# Redesigning a nanobody against a Spirochaetia CAP domain

The surface covered by this nanobody was a largely helical patch on a CAP domain-containing protein from Spirochaetia, where hydrophobic side chains lay among lysines and amides. The structures and outcomes described here are a structural model's predictions, plausible but never measured.

Target sequence: MRRFLLLLLLISLGCQSAEPREKKVTVNPDATPHPSDSNVPQTPVQPQVADQTIRLNAQEAKFVELVNAYRIKVGCPALILDPTLEKLARNHSRDMATRDFFSHTNPDGQSPFDRMRAAGIRYSHAAENIAHGQRTAQEVLQSWLNSAGHKKNIENCKLRYHGIGFYDVTNHWTHVFATFR

Starting nanobody: QVQLVESGGGSVQAGGSLRLSCAASGQTRGVLVMGWFRQAPGKEREGVAALHLILRSTYYADSVKGRFTVSLDNAKNTVYLQMNSLKPEDTALYYCAADLKWINRILNPKEYDYWGQGTQVTVSA

This is the structural model for those sequences.
């Protein structure tokens, strides 16, 4: 029996349409630059011509539109979608579903920052928001903006790039942010 | 710093229509929500209708659904409340409200920081 089914039964028995779960996380609230990023030698390896195309599903595309409308209204620059961050966000949402966990740190012990580093990302600022159960971009954005910690990540004007992963089979969401070095 | 000025109030007979306007000025670019509230004599202020400018959604109190419509003219920074099929119980002082912060309970007057002076609507039997 999947853990998700048990949670749905408990919610329907326990109260009137309980809100979906989300986890408040500030994975790196300190914007201190990482020293290891200052010395990365970029030998003649040019940008890979590997797939740089980002194909968002409908809810991911709607979320990008809505979150940037919000950022502009609060005086922050719009977040720029990044192919590597998008892949990381989607992979984490799928991983939470397939390995049945809900955490920033995966069962292999990797934080969002470990996953970013493993993907070759050098950053000065980074953050992550996750959620489970929200069915639409509107719902997840509203839930995150109703939570002080998640809201702080979205309103951090020092964050410049992002990726959004919605695994629609289980309604797992991951929103990752970075500012590159 | 948002200033709100309502207009369009007046007296009508039951079954009539009125259109209220709320002109916003000042730091209107940052406004996330705009709404209409009303207060009848001896009662607490209550939410009537609201717009969420990020979610692009409208919200209505059950008592006005199907009769009232809220809309925005973004070029004029003006929100409207079209009130049709008016009833004597719609008699109240109607207020426009707005906020620059994210509001979850969009029809809850306690959530709003910026208010207009109000415009009177009176509906005769």

Residues are numbered sequentially along each chain, without an antibody numbering scheme. At the start, the nanobody's CDR1 backbone held target K73, its CDR2 lay against A69, Y70, K73 and Q138, and its CDR3 reached from Y70 and L145 to Q142 and N146. Mutations always refer to the nanobody, and each round was built on the current lead.

## Round 1: G30D/L53Y/I54D/L55W

Following G30D/L53Y/I54D/L55W, the predicted complex was less stable, and the starting design stayed. G30 and L53 had only grazed target K73, whereas I54 had packed against A69, Y70 and K73, and L55 against Q138. The variant could not be placed with confidence. Burying an aspartate in place of I54 may have been costly, although any of these mutations could have contributed.

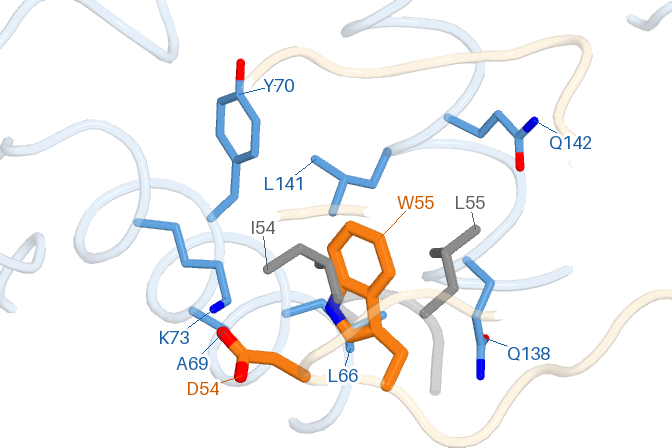
I54D and L55W on the earlier pose near target A69, Y70, K73 and Q138, with old side chains gray, new ones orange and target residues blue. The close-ups each come from a single predicted structure, whose polar contacts are dashed; a bond that most other predictions lack is treated as absent in the text.

## Round 2: G30S/L55I

For G30S/L55I, the prediction was improved binding, and this became the current lead. S30 still only brushed target K73, while I55 kept Q138 and reached L66, a natural partner for an aliphatic side chain. The backbones of binder T28 and W102 gained hydrogen bonds to K73 and N146 respectively, and L53 settled against K73.

These gains apparently outweighed the loss of binder R56's salt bridge to E65, L32's packing on K73 and W102's on Y70.

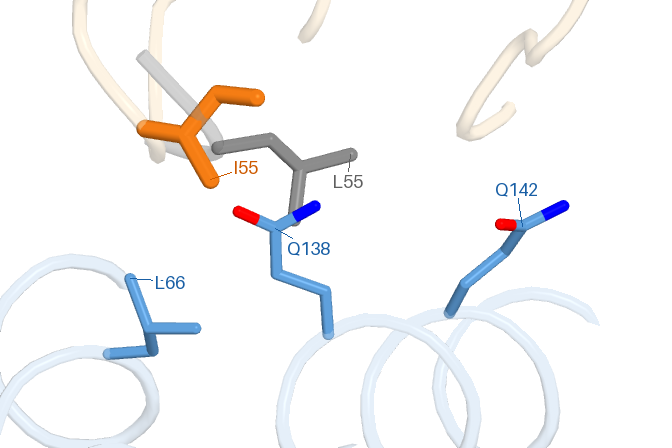
L55I beside target L66, Q138 and Q142.

## Round 3: H52N/I55L

With H52N/I55L, predicted affinity rose sharply, and both mutations were carried forward. CDR2 position 52 had no steady contact as either residue. The pose shifted, and the restored leucine at 55 lay against target Q138 and Q142, leaving L66.

Binder L32 regained K73, and R56 recovered its salt bridge to E65, although near the like-charged K62. T28 and L53 let go of K73, and W102 of L141. These exchanges did not obviously explain so large a gain; N52 may have acted through the loop's shape.

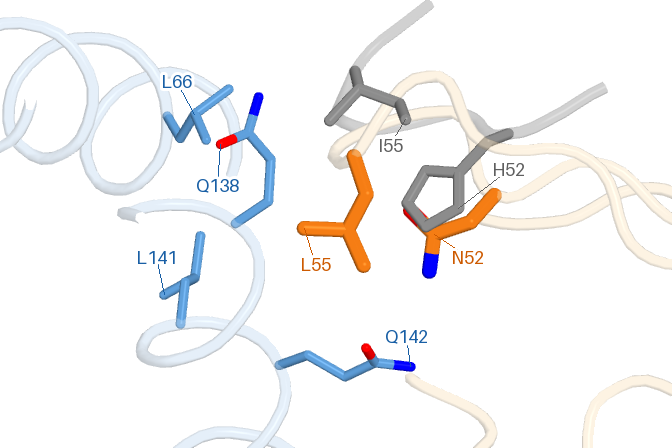
I55L and H52N, with target L66, Q138, L141 and Q142.

## Round 4: L100E/E111A

L100E/E111A was flagged as probably far looser than the current lead and was dropped. Neither CDR3 position touched the target steadily, before or after, so contacts offered no explanation. Moving a charge within the loop may have disturbed its fold.

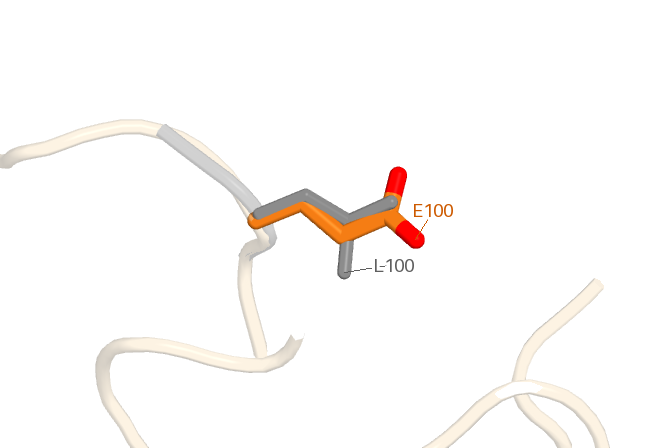
L100E, with no target residue near enough to draw.

## Round 5: V31D/W102V

In the V31D/W102V variant, predicted recognition was much poorer, and the lead stood. V31 had hydrogen-bonded to target K73 through its backbone. In the current lead, W102 covered Y70, Q142 and L145 and hydrogen-bonded to N146. No reliable pose emerged. Valine could hardly span the same surface as an indole, though the new charge at 31 may also have hurt.

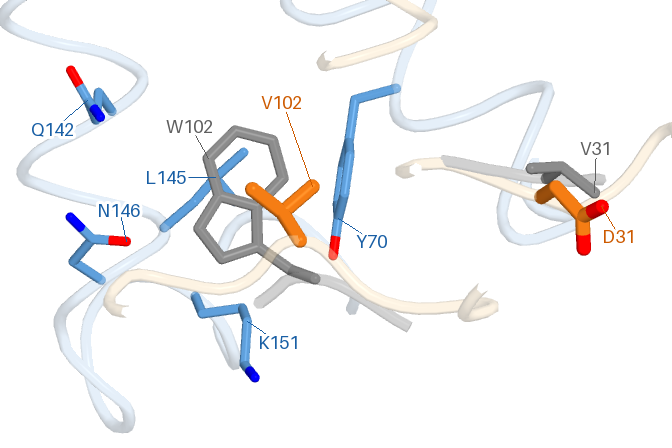
W102V and V31D on the earlier pose, with target Y70, Q142, L145 and N146.

## Round 6: I54W/N104W

After I54W/N104W, the modelled complex was far less stable, and neither mutation was kept. I54 had fitted against target A69, Y70 and K73, while N104 had packed and hydrogen-bonded with N146. The variant had no dependable placement, perhaps because tryptophan was too bulky for one or both sites.

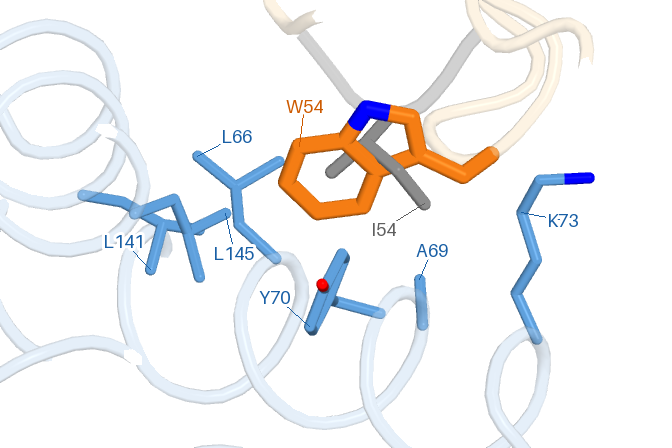
I54W among target L66, A69, Y70, K73, L141 and L145.

## Round 7: R29S/L32I/R56G/N104D

The computed verdict on R29S/L32I/R56G/N104D was stronger binding, making it the current lead. S29 kept the backbone hydrogen bond to target K73, I32 still packed on Y70 and K73, and D104 preserved the packing and hydrogen bond with N146. G56 gave up the salt bridge to E65 but also removed a positive charge near K62. Binder Y59 gained a hydrogen bond to Q142.

Shedding arginines near target lysines plausibly eased repulsion, but no mutation was tested alone.

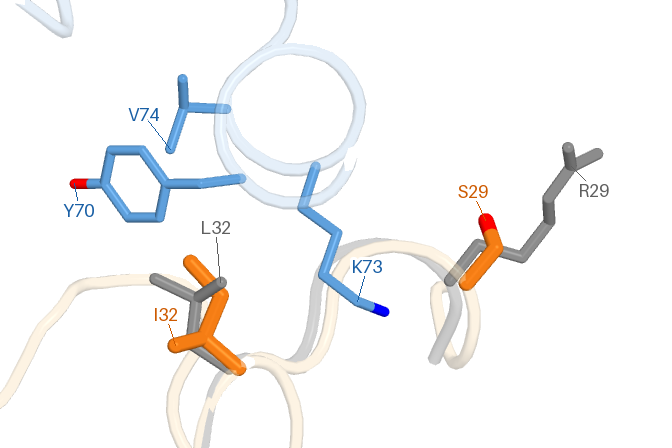
L32I and R29S beside target Y70, K73 and V74.

## Round 8: I32L/L55G

When I32L/L55G was introduced, predicted affinity fell steeply, and the lead was retained. I32 had rested on target Y70 and K73, and L55 on Q138 and Q142; the variant's position was uncertain. Leucine at 32 had served in earlier leads, so the likelier cause was glycine, which removed the packing side chain at 55 and could loosen CDR2.

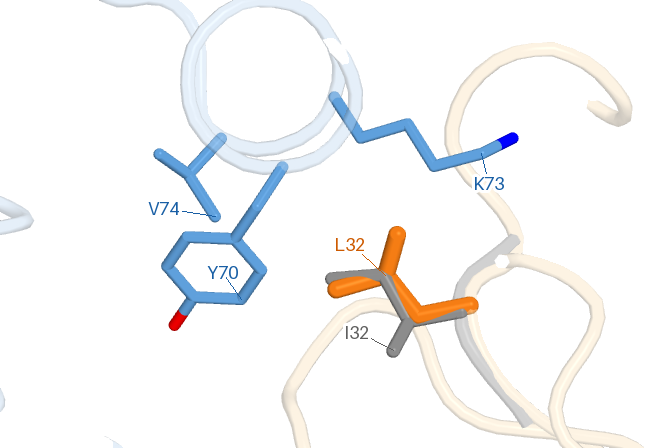
I32L on the earlier pose near target Y70, K73 and V74.

## Round 9: I54G/L55G

I54G/L55G came out as probably much looser and was set aside. These CDR2 side chains had bridged the target from A69, Y70 and K73 to Q138 and Q142. The model found no convincing pose without them, consistent with lost packing and a more flexible loop.

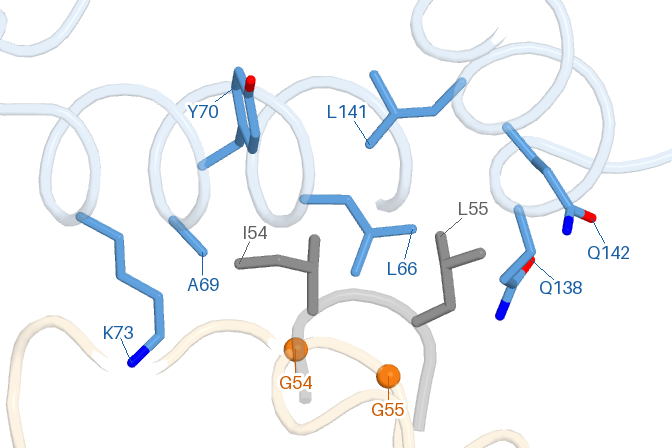
I54G and L55G on the earlier pose, with target A69, Y70, K73, Q138 and Q142.

## Round 10: V31L/W102Y

The V31L/W102Y variant was predicted to recognize the target far less well and went no further. No trustworthy pose replaced V31's backbone bond to target K73 or W102's contacts with Y70, Q142, L145 and N146. Tyrosine is aromatic, but differs from tryptophan in size and donor position. That may have mattered, as may the longer side chain at 31.

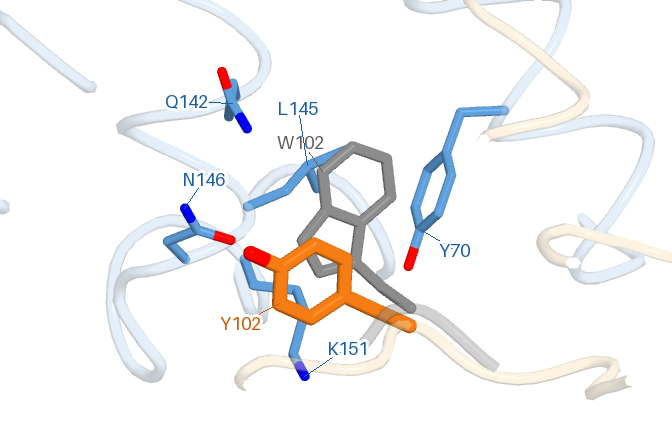
W102Y on the earlier pose beside target Y70, Q142, L145 and N146.

## Round 11: S29N/S30H/L55T/Y59F

Following S29N/S30H/L55T/Y59F, the computed complex was much less stable, leaving the lead unchanged. The pose moved. N29 kept the backbone bond to target K73 and added packing on V74, while H30, replacing a serine that skimmed K73, reached V74 and hydrogen-bonded to E155. Binder I32 traded K73 for L145, L53 met K73, and L100's backbone bonded to K151.

However, T55 lost leucine's packing on Q138 and Q142, only grazing L66 and Q138, and F59 lacked the hydroxyl to bond with Q142. W102 lost Y70 and its hydrogen bond to N146. The new contacts apparently could not repay these losses.

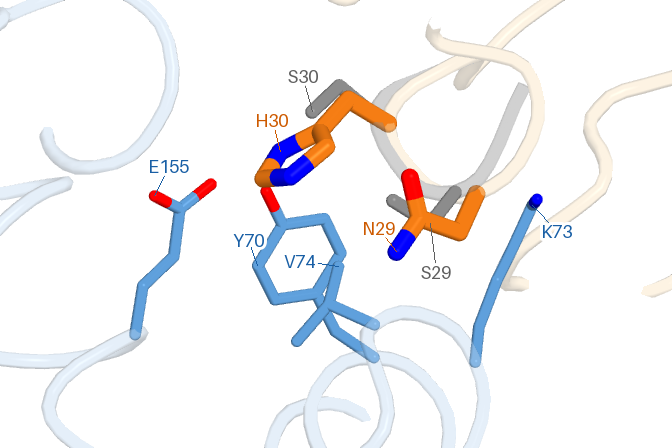
S29N and S30H, with the old binder laid onto the new pose near target K73, V74 and E155.

## Round 12: S30R/V31I/I54L/L55R

For S30R/V31I/I54L/L55R, the prediction was greatly weakened binding, so the lead remained. S30 and V31 had bordered target K73, I54 had covered A69, Y70 and K73, and L55 had met Q138 and Q142. The variant could not be positioned reliably. Arginine near K73 or in leucine's packing site seemed a poor match, though the subtler aliphatic swaps could not be cleared.

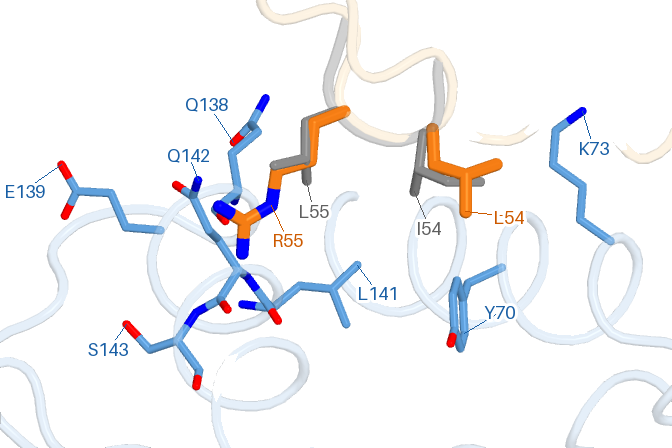
I54L and L55R on the earlier pose, with target Y70, K73, Q138 and Q142.

## Round 13: S30P/D104R

With S30P/D104R, expected affinity dropped heavily, and the pair was discarded. S30 had scarcely touched target K73, whereas D104 had packed and hydrogen-bonded with N146. No credible pose was found. Proline may have distorted the CDR1 backbone that held K73, and arginine may have overreached a site suited to a short polar group.

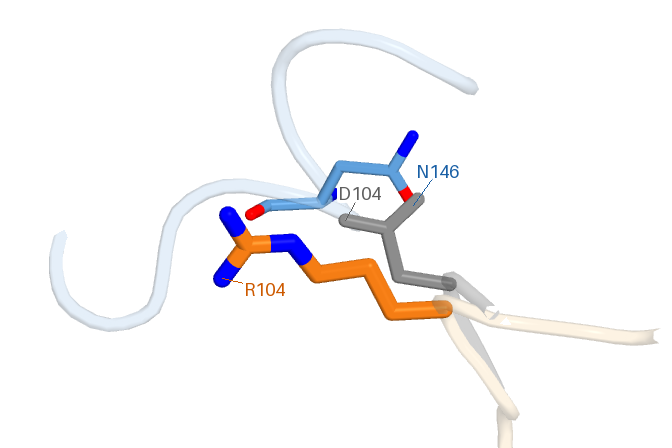
D104R on the earlier pose beside target N146.

## Round 14: S29W/W102L

S29W/W102L was flagged as probably far weaker and was not adopted. S29 had bonded to target K73 through its backbone, and W102 had joined Y70, Q142, L145 and N146. The variant's placement was unresolved. Leucine offered neither the indole's breadth nor its hydrogen-bond donor, and tryptophan at 29 may have crowded CDR1.

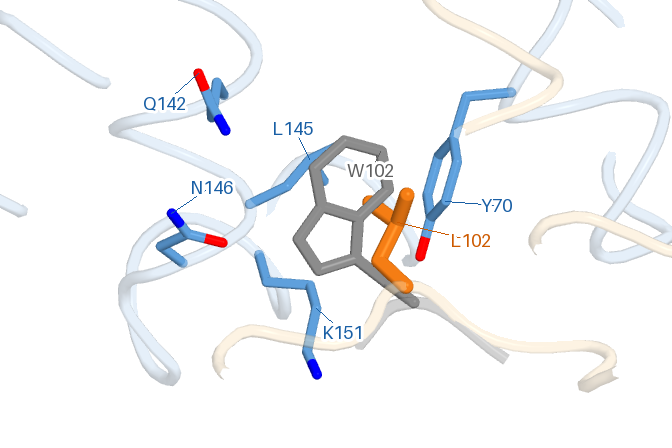
W102L on the earlier pose near target Y70, Q142, L145 and N146.

## Round 15: S30E/L55W

In the S30E/L55W variant, modelled recognition was far poorer, and the lead held. S30 had lain at the edge of target K73, and L55 against Q138 and Q142. Again there was no reliable pose. Glutamate might have paired with the lysine, but any benefit was outweighed, possibly by tryptophan's bulk at 55, which had also featured in round 1.

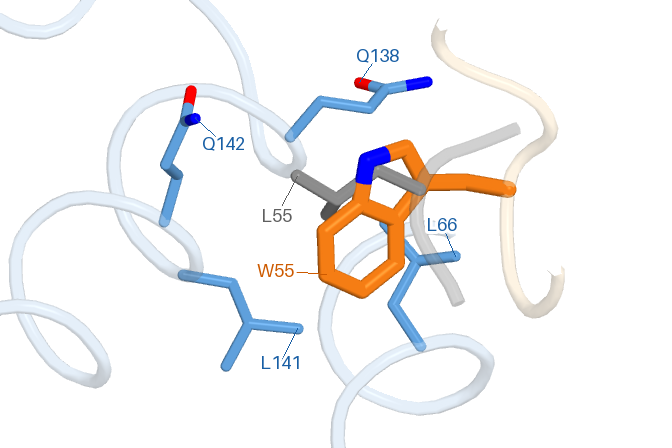
L55W on the earlier pose beside target L66, Q138, L141 and Q142.

## The resulting design

The best design came from round 7 and carried R29S/G30S/L32I/H52N/R56G/N104D relative to the start. It was predicted to bind far better than the starting nanobody, with a confidently modelled interface.

Final nanobody: QVQLVESGGGSVQAGGSLRLSCAASGQTSSVIVMGWFRQAPGKEREGVAALNLILGSTYYADSVKGRFTVSLDNAKNTVYLQMNSLKPEDTALYYCAADLKWIDRILNPKEYDYWGQGTQVTVSA

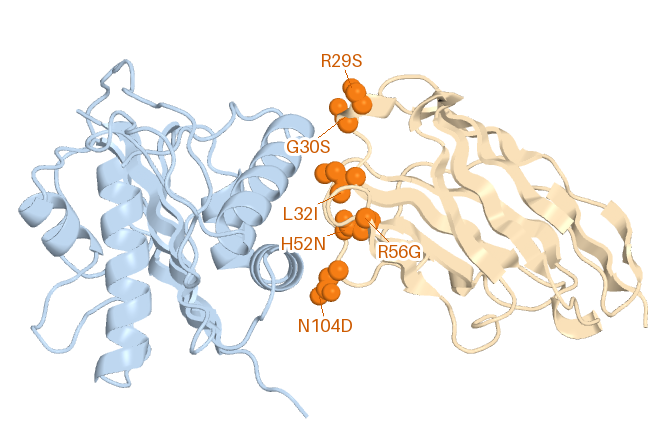
The whole final complex, with the target pale blue, the binder pale orange and side chains differing from the start as orange spheres.

## What this target wants

The predictions favored a compact hydrophobic surface across the target's helices: binder I32 on Y70 and K73, I54 on A69, Y70 and K73, leucine at 55 on Q138 and Q142, and tryptophan at 102 on Y70, Q142 and L145. Around it, they favored the backbone at 29 and 31 holding K73, a tyrosine hydroxyl at 59 for Q142, and a short polar residue at 104 joining W102 in bonding to N146. The salt bridge to E65 appeared dispensable.

They disfavored variants that replaced V31, I54 or W102, put glycine, threonine, arginine or tryptophan at 55, enlarged 104, or altered L100 and E111 away from the interface. Because mutations always came in groups, these preferences remained inferences about individual positions.